The target is a DUF1905 domain-containing protein from Actinomycetota.

Target sequence: MDRYTVTAEVWLHPGEAGWHFVTLPSQVADQVRARNEGSGKPFGSVPARIELGGSAWSTSLFPDSKRDTYLVPIKAQVRGREGIEDGDEVTLTIVLR

Starting minibinder sequence: MSQEEREHEKLARAARKKIEKAVKGKPLEEKWDALYKIALKIARETEGRSPRFREMVKGFYIATYLIIQEEDDAEKAANQ

Folding the sequences together gives this model.
Amino acid sequence: MDRYTVTAEVWLHPGEAGWHFVTLPSQVADQVRARNEGSGKPFGSVPARIELGGSAWSTSLFPDSKRDTYLVPIKAQVRGREGIEDGDEVTLTIVLR
Amino acid sequence: MSQEEREHEKLARAARKKIEKAVKGKPLEEKWDALYKIALKIARETEGRSPRFREMVKGFYIATYLIIQEEDDAEKAANQ
Repeated sequence: MDRYTVTAEVWLHPGEAGWHFVTLPSQVADQVRARNEGSGKPFGSVPARIELGGSAWSTSLFPDSKRDTYLVPIKAQVRGREGIEDGDEVTLTIVLR
Repeated sequence: MSQEEREHEKLARAARKKIEKAVKGKPLEEKWDALYKIALKIARETEGRSPRFREMVKGFYIATYLIIQEEDDAEKAANQ
């Protein structure tokens, strides 16, 4: 299975840059990790296409080793288009390539 | 700060500078390839280092990745 739909809270990463992420639930993170074995990407990152509302874009899922999960960046262009802010709950689909 | 922490901090600063240098001044389309190549090299070279050090260097990679993504989006918006 290479498509995963999640509902999760968008959060603002501390810092001046205003990065926003969604954290994958552990069950989804486990499936992504199993699928990504031997990908050869820097630091275990996973290329993915994200579908959210009317938007779709390519990005990477970045490992959060402390929590044994992945972070999905929600870029400013999509946040502006979809009206997304820190603290909002969103439903997105992750498509592994 | 311990001697081990000072060494890790120096190495992390060096890793940050290598990443910045690899992408600085390049056309946007070349920045992605440059970032990918330098990040893979650093990840391999630091494989035996502490988890804290590796997380710091990963953070620099992620930040640079996201900055380039914003540049890419801004360029596309300006061309519409």

Every structure and every effect on binding described here is computed, and none has been measured.

Our first mutant is D73S, and its predicted affinity is essentially unchanged. The binder's Asp73, on helix 3, lies against the target's Lys75 and Gln77 and forms a salt bridge with the lysine. Serine gives up the charge but hydrogen-bonds to that same lysine and stays in contact with Gln77. Nearby, the binder's Glu70 picks up a hydrogen bond to the backbone of target Ala76. These polar contacts may make up for the salt bridge. The starting sequence remains our working design.

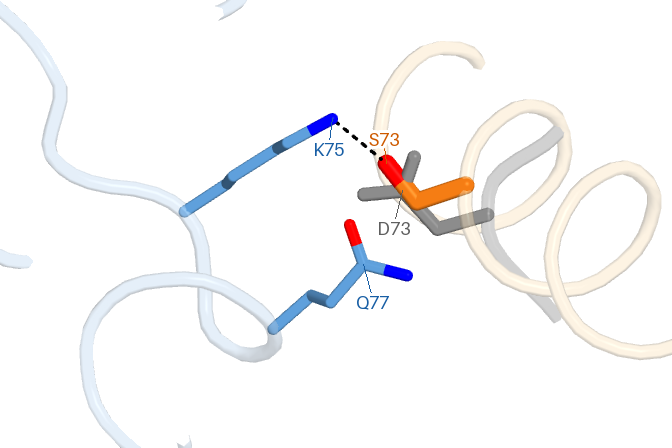
D73S beside target Lys75 and Gln77, with the old side chain in gray, the new one in orange and the target's residues in blue. Here and below, any dashes link polar atoms that lie close in one sampled model; the description keeps to bonds found in a majority of the models.

With E55D, the calculation again shows no clear preference. Glu55, earlier on the binder's helix 3, hydrogen-bonds to Ser65 in a target loop. Aspartate keeps the charge but is one carbon shorter, and it loses that bond and only grazes target Lys66. The bond to Ser65 apparently contributes little. We keep the glutamate.

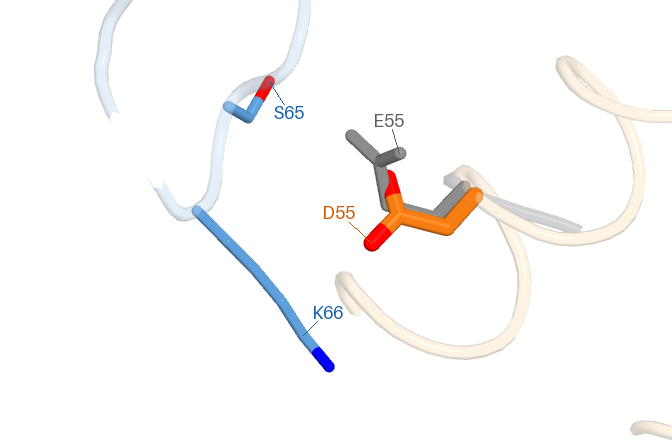
E55D with target Ser65 and Lys66.

E70P is predicted to bind far worse. The binder's Glu70 rests against target Trp19, and with proline in its place the calculation finds no reliable arrangement of the complex, so we have no new contacts to read. We can still reason from the chemistry. Proline lacks the backbone NH that a helix needs for its hydrogen bonds, and its ring crowds the preceding turn. It probably distorts a stretch of helix 3 that carries several interface residues. Glu70 stays.

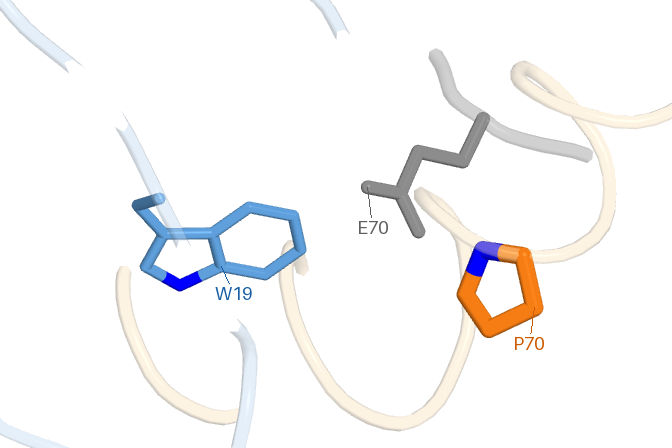
E70P near target Trp19, with the mutant laid onto the earlier design's pose.

Next comes Y65L, which the calculation strongly disfavors. The binder's Tyr65, in the middle of helix 3, does two jobs on a target strand: it lies against Ser60 and Phe62, and it hydrogen-bonds to both the side chain and the backbone of Ser60. The leucine mutant yields no trustworthy bound structure. Leucine suits a helix, so the likelier trouble is that it offers neither a broad ring nor a hydroxyl. This one edit cannot tell us which loss matters more, and we retain the tyrosine.

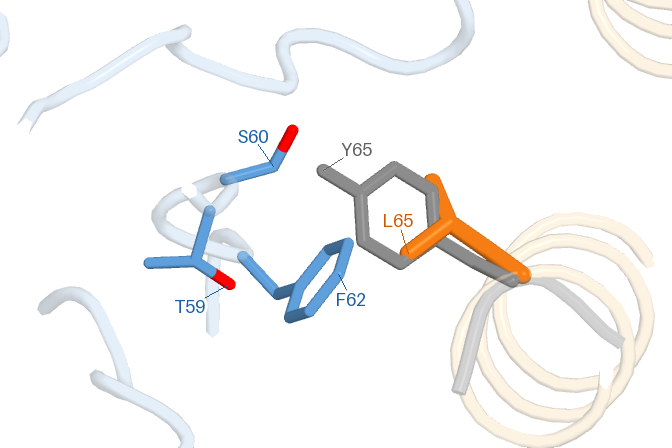
Y65L with target Thr59, Ser60 and Phe62.

For D73F, predicted affinity is lower. Phenylalanine still touches the target's Lys75 and Gln77, but the aspartate's salt bridge is gone and no hydrogen bond replaces it. Compare this with serine, which also removes the charge, yet bonds to the lysine and is tolerated. Together they suggest that Lys75 wants a polar partner, and that nonpolar bulk is a poor substitute. The working design keeps Asp73.

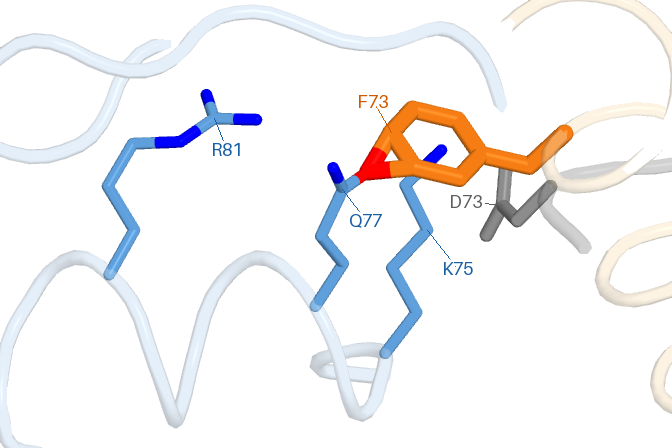
D73F with target Lys75, Gln77 and Arg81.

A63N improves the modelled interface. The binder's Ala63, on helix 3, makes only glancing contact with Trp19, which sits in a target loop. Asparagine reaches farther and forms a hydrogen bond to it. Tryptophan is largely hydrophobic, but its ring carries an NH that can donate to an amide oxygen. With binder Leu66, Ile67 and Glu70 already lying against this tryptophan, a likely explanation is that asparagine adds a directional bond to an existing patch of contact. A63N enters the working design.

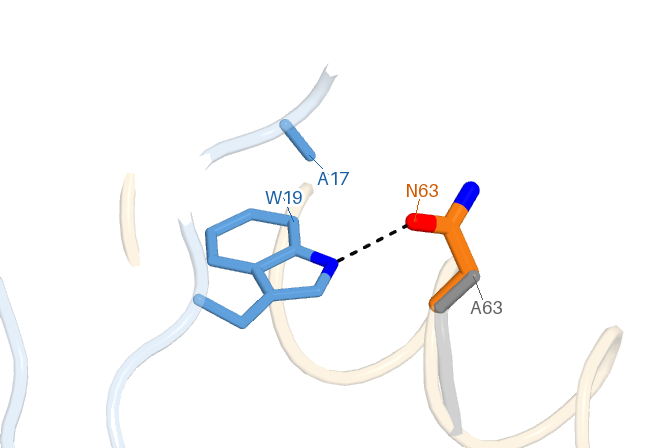
A63N with target Ala17 and Trp19.

On that background, A77E makes no appreciable difference to predicted binding. Ala77, near the binder's C-terminal end, has no lasting contact with the target. The longer glutamate reaches the target's Gln77 and hydrogen-bonds to it. So here is another new hydrogen bond, this time with no benefit, perhaps because at the edge of the interface it merely replaces bonds to water. We leave the alanine in place.

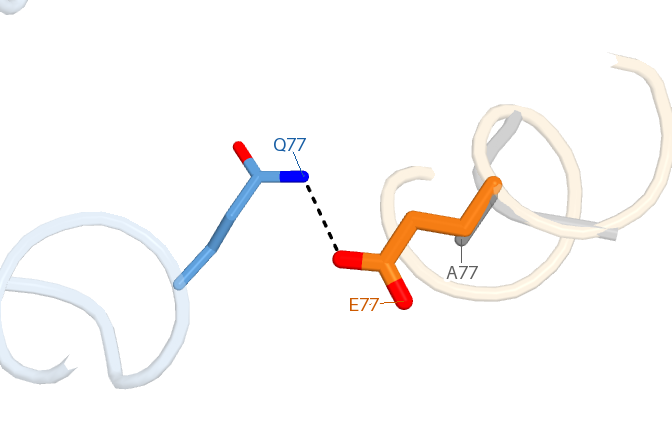
The binder edit A77E beside the target's Gln77.

Now we move to the binder's helix 2, where the mutant Y36D is predicted to bind better. Tyr36 leans on Pro42 in a target loop. Aspartate preserves that contact and adds a salt bridge to the neighboring Lys41, which is a plausible source of the gain.

The surrounding contacts shift as well. Binder Trp32 meets target Ser58, and binder Asn63 settles against Trp19. Binder Gln69 gains a hydrogen bond to the backbone of Ser58 while losing one to Thr59, and binder Leu40 loses touch with Lys41. Some of the benefit may therefore come from a small change in how the binder sits. The working design now carries Y36D+A63N.

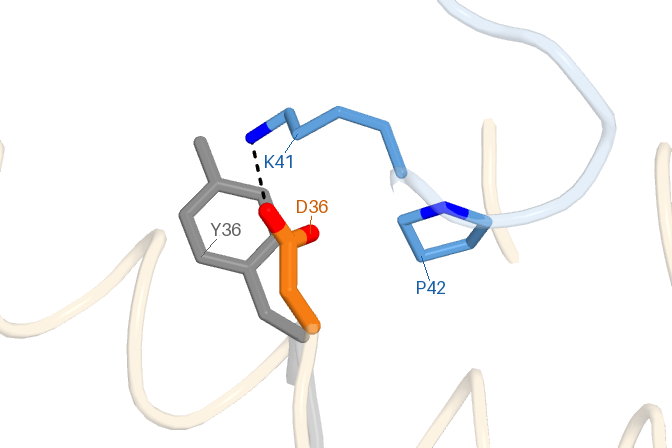
Y36D with target Lys41 and Pro42.

Predicted affinity holds level with A43K. Ala43, on the binder's helix 2, touches the target's Phe43, and lysine does too, presumably through the hydrocarbon part of its side chain. Its charge finds no new partner, and the binder's Tyr61 loses contact with target Phe62. There seems to be room for a longer residue here, but no reward for it, so Ala43 stays.

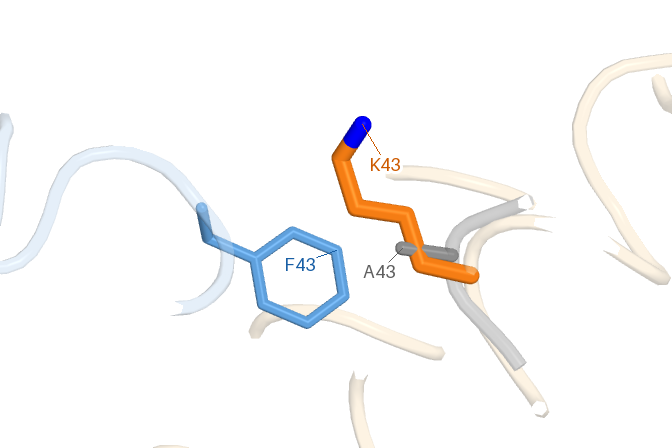
The binder edit A43K beside the target's Phe43.

The calculation is similarly indifferent to L40D. Leu40, on the binder's helix 2, rests against target Pro42, whereas aspartate only skims Gly40, Lys41 and Pro42 of that loop. You might expect another acid near Lys41 to help, but it forms no salt bridge. Nor does weakening the leucine's contact carry an evident cost, which suggests a secondary role for this position. We continue with leucine.

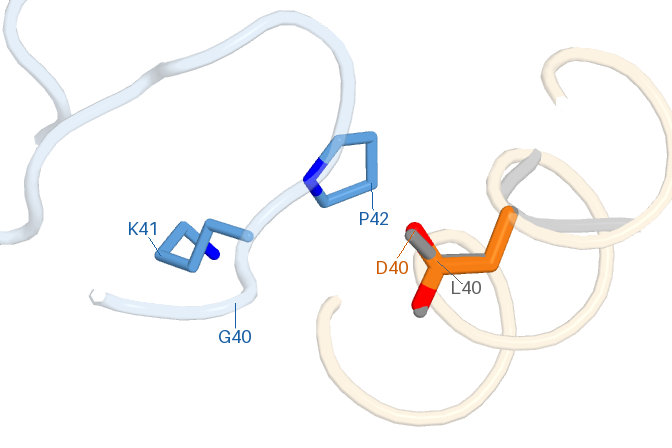
L40D with target Gly40, Lys41 and Pro42.

A78E leaves the modelled interface neither better nor worse. Position 78 lies near the end of the binder's helix 3, and neither alanine nor glutamate makes a persistent contact with the target. An added charge with nothing to pair with would be expected to do little. The edit is not carried forward.

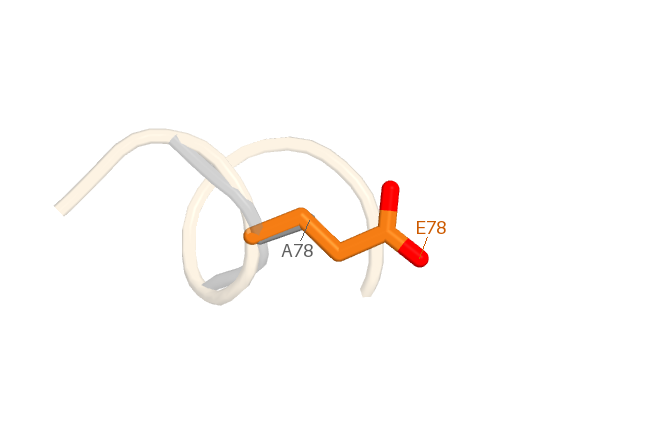
A78E, with no target residue close enough to be drawn.

We return to E55D, now on the Y36D+A63N background, and predicted binding is once more unaffected. In this design the binder's Glu55 only brushes target Ser65, and the shorter aspartate has no consistent contact at all. Seeing the same result on both backgrounds strengthens the inference that little depends on this contact. Glu55 remains.

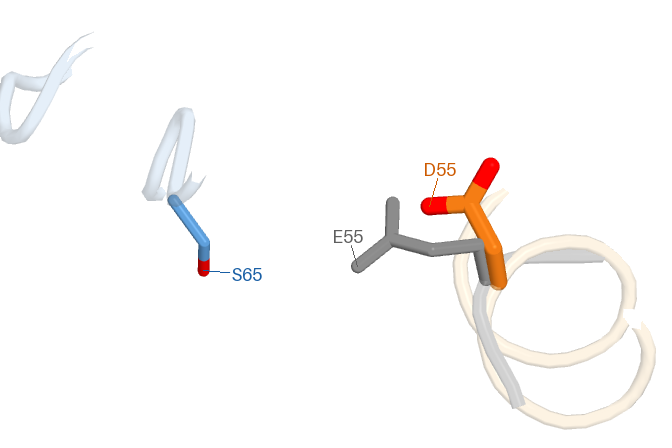
E55D on the Y36D+A63N background, with target Ser65.

The mutant E70D is predicted to bind about as well as the working design. Here the binder's Glu70 lies against target Trp19 and hydrogen-bonds to the backbone of target Ala76. Aspartate keeps the tryptophan contact and drops the bond, which thus looks dispensable. This also helps us read the proline result: position 70 accepts a shorter side chain, so proline's effect on the backbone is the more likely problem. We keep Glu70.

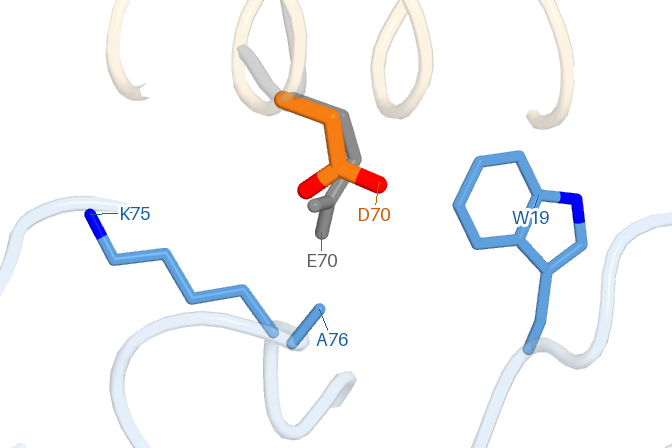
E70D with target Trp19, Lys75 and Ala76.

With D36F, the modelled interface deteriorates. Phenylalanine maintains the contact with target Pro42 but cannot form the aspartate's salt bridge to Lys41. Several of the shifts that accompanied Y36D also reverse. Binder Trp32 leaves Ser58, binder Asn63 no longer rests against Trp19, and binder Leu40 and Gln69 recover their contacts with Lys41 and Thr59, respectively. In addition, binder Glu55 regains its bond to Ser65, while binder Tyr65 loses contact with Thr59.

Both aromatic residues at position 36 therefore reach the proline, and both fare worse than aspartate. That points to the charge pair, along with the seating that accompanies it, as the advantage. Asp36 is retained.

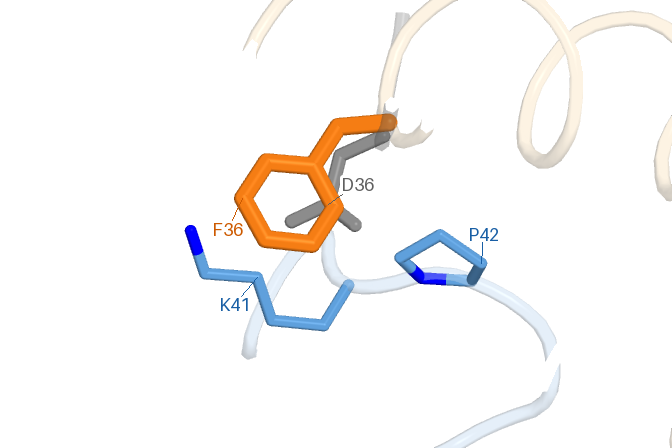
D36F with target Lys41 and Pro42.

L40V brings no real change in predicted affinity. Valine is shorter than the binder's leucine and branches closer to the backbone, yet it still lies against target Pro42. With leucine, valine and aspartate all performing comparably, position 40 appears undemanding. The working design stays as it is.

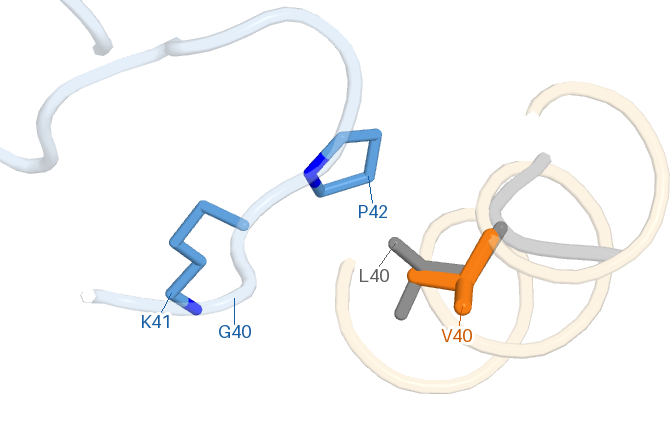
L40V with target Gly40, Lys41 and Pro42.

For L66I, the prediction is again a draw. Leu66, on the binder's helix 3, fits against a hydrophobic patch made of the target's Trp19, Phe21 and Pro73. Isoleucine reaches the same residues, although binder Asn63 no longer lies against Trp19. The patch seems to accept either branching pattern in a nonpolar side chain of this size. We have no reason to replace Leu66.

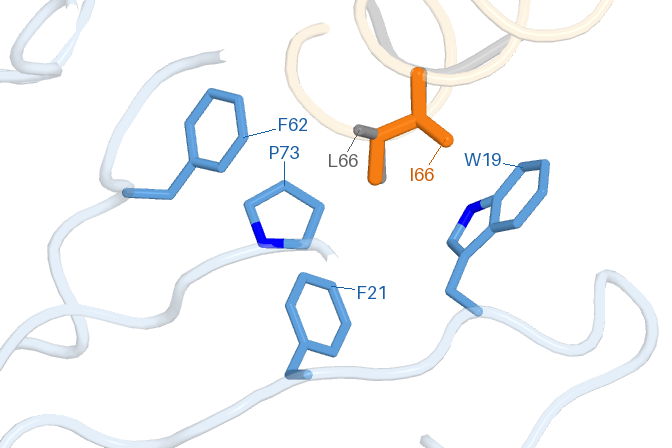
L66I with target Trp19, Phe21, Phe62 and Pro73.

Y61M is disfavored by the calculation. The binder's Tyr61, on helix 3, spans the target's Pro42, Phe43 and Phe62, linking a loop to a strand. Methionine holds on to Phe43 alone. The effect also spreads one helical turn along, where binder Tyr65 loses its contact with Thr59 and both its hydrogen bonds to Ser60. A slim, flexible chain probably cannot cover the surface that the ring does, or hold its neighbors in the same place. Tyr61 stays.

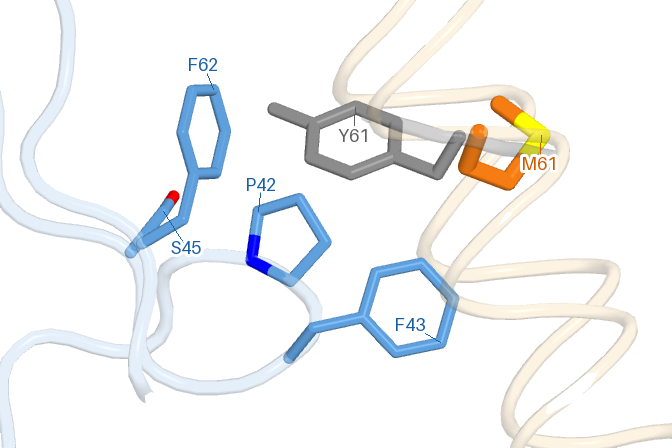
Y61M with target Pro42, Phe43, Ser45 and Phe62.

Predicted affinity is also lower for Y61L. Like methionine, leucine keeps target Phe43 and gives up Pro42 and Phe62. Binder Ile62 gains contact with Phe43 and binder Trp32 with Thr59, but binder Ala43 and Val57 both lose Phe43, and binder Tyr65 loses Thr59. This time Tyr65 keeps its hydrogen bonds, so their loss cannot explain both results. What the two mutants share is the missing ring and its reach, which suggests that hydrophobicity alone is insufficient at position 61. We keep the tyrosine.

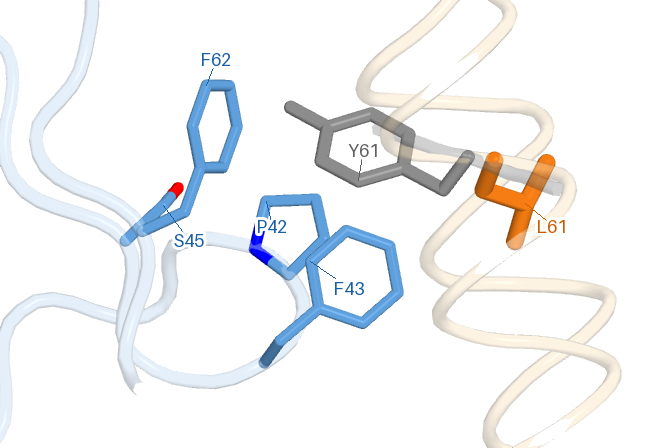
Y61L with target Pro42, Phe43, Ser45 and Phe62.

The best design overall is Y36D+A63N. It is predicted to bind far better than the starting minibinder, and its interface is modelled with confidence.

Final sequence: MSQEEREHEKLARAARKKIEKAVKGKPLEEKWDALDKIALKIARETEGRSPRFREMVKGFYINTYLIIQEEDDAEKAANQ

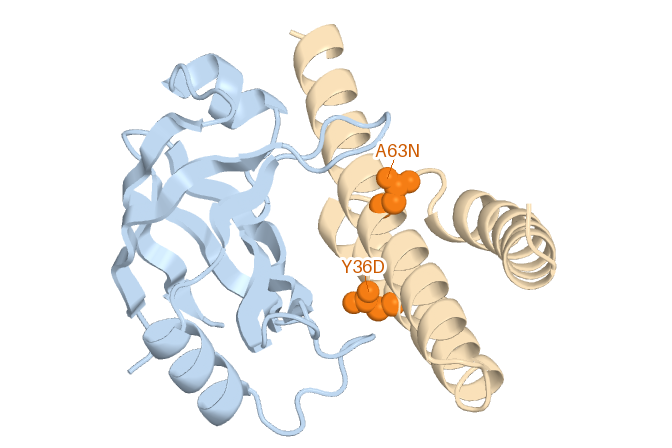
The whole final complex, with the target in pale blue, the binder in pale orange and the side chains that differ from the start as orange spheres.

So what does this target want from a binder? The predictions favor a continuous helix 3 presenting two tyrosines: Tyr61 to span the target's Pro42, Phe43 and Phe62, and Tyr65 to lie along the strand and hydrogen-bond to Ser60. At binder position 66, either leucine or isoleucine suits the patch of Trp19, Phe21 and Pro73. Binder Ala39, Val57, Lys58, Ile62, Ile67 and Gln69 add modelled contacts, though no edit tests them directly.

Around this core, the predictions favor well-placed polar groups on the binder: aspartate at 36 to pair with target Lys41, asparagine at 63 to bond with target Trp19, and aspartate or serine at 73 to engage target Lys75. Binder positions 40, 43, 55, 77 and 78 tolerate the replacements tried without benefiting from them, and position 70 accepts either acid. The changes to avoid, as far as these calculations go, are proline at 70, an aliphatic side chain in place of Tyr61 or Tyr65, and an aromatic ring at 36 or 73, where a target lysine is within reach of a polar partner.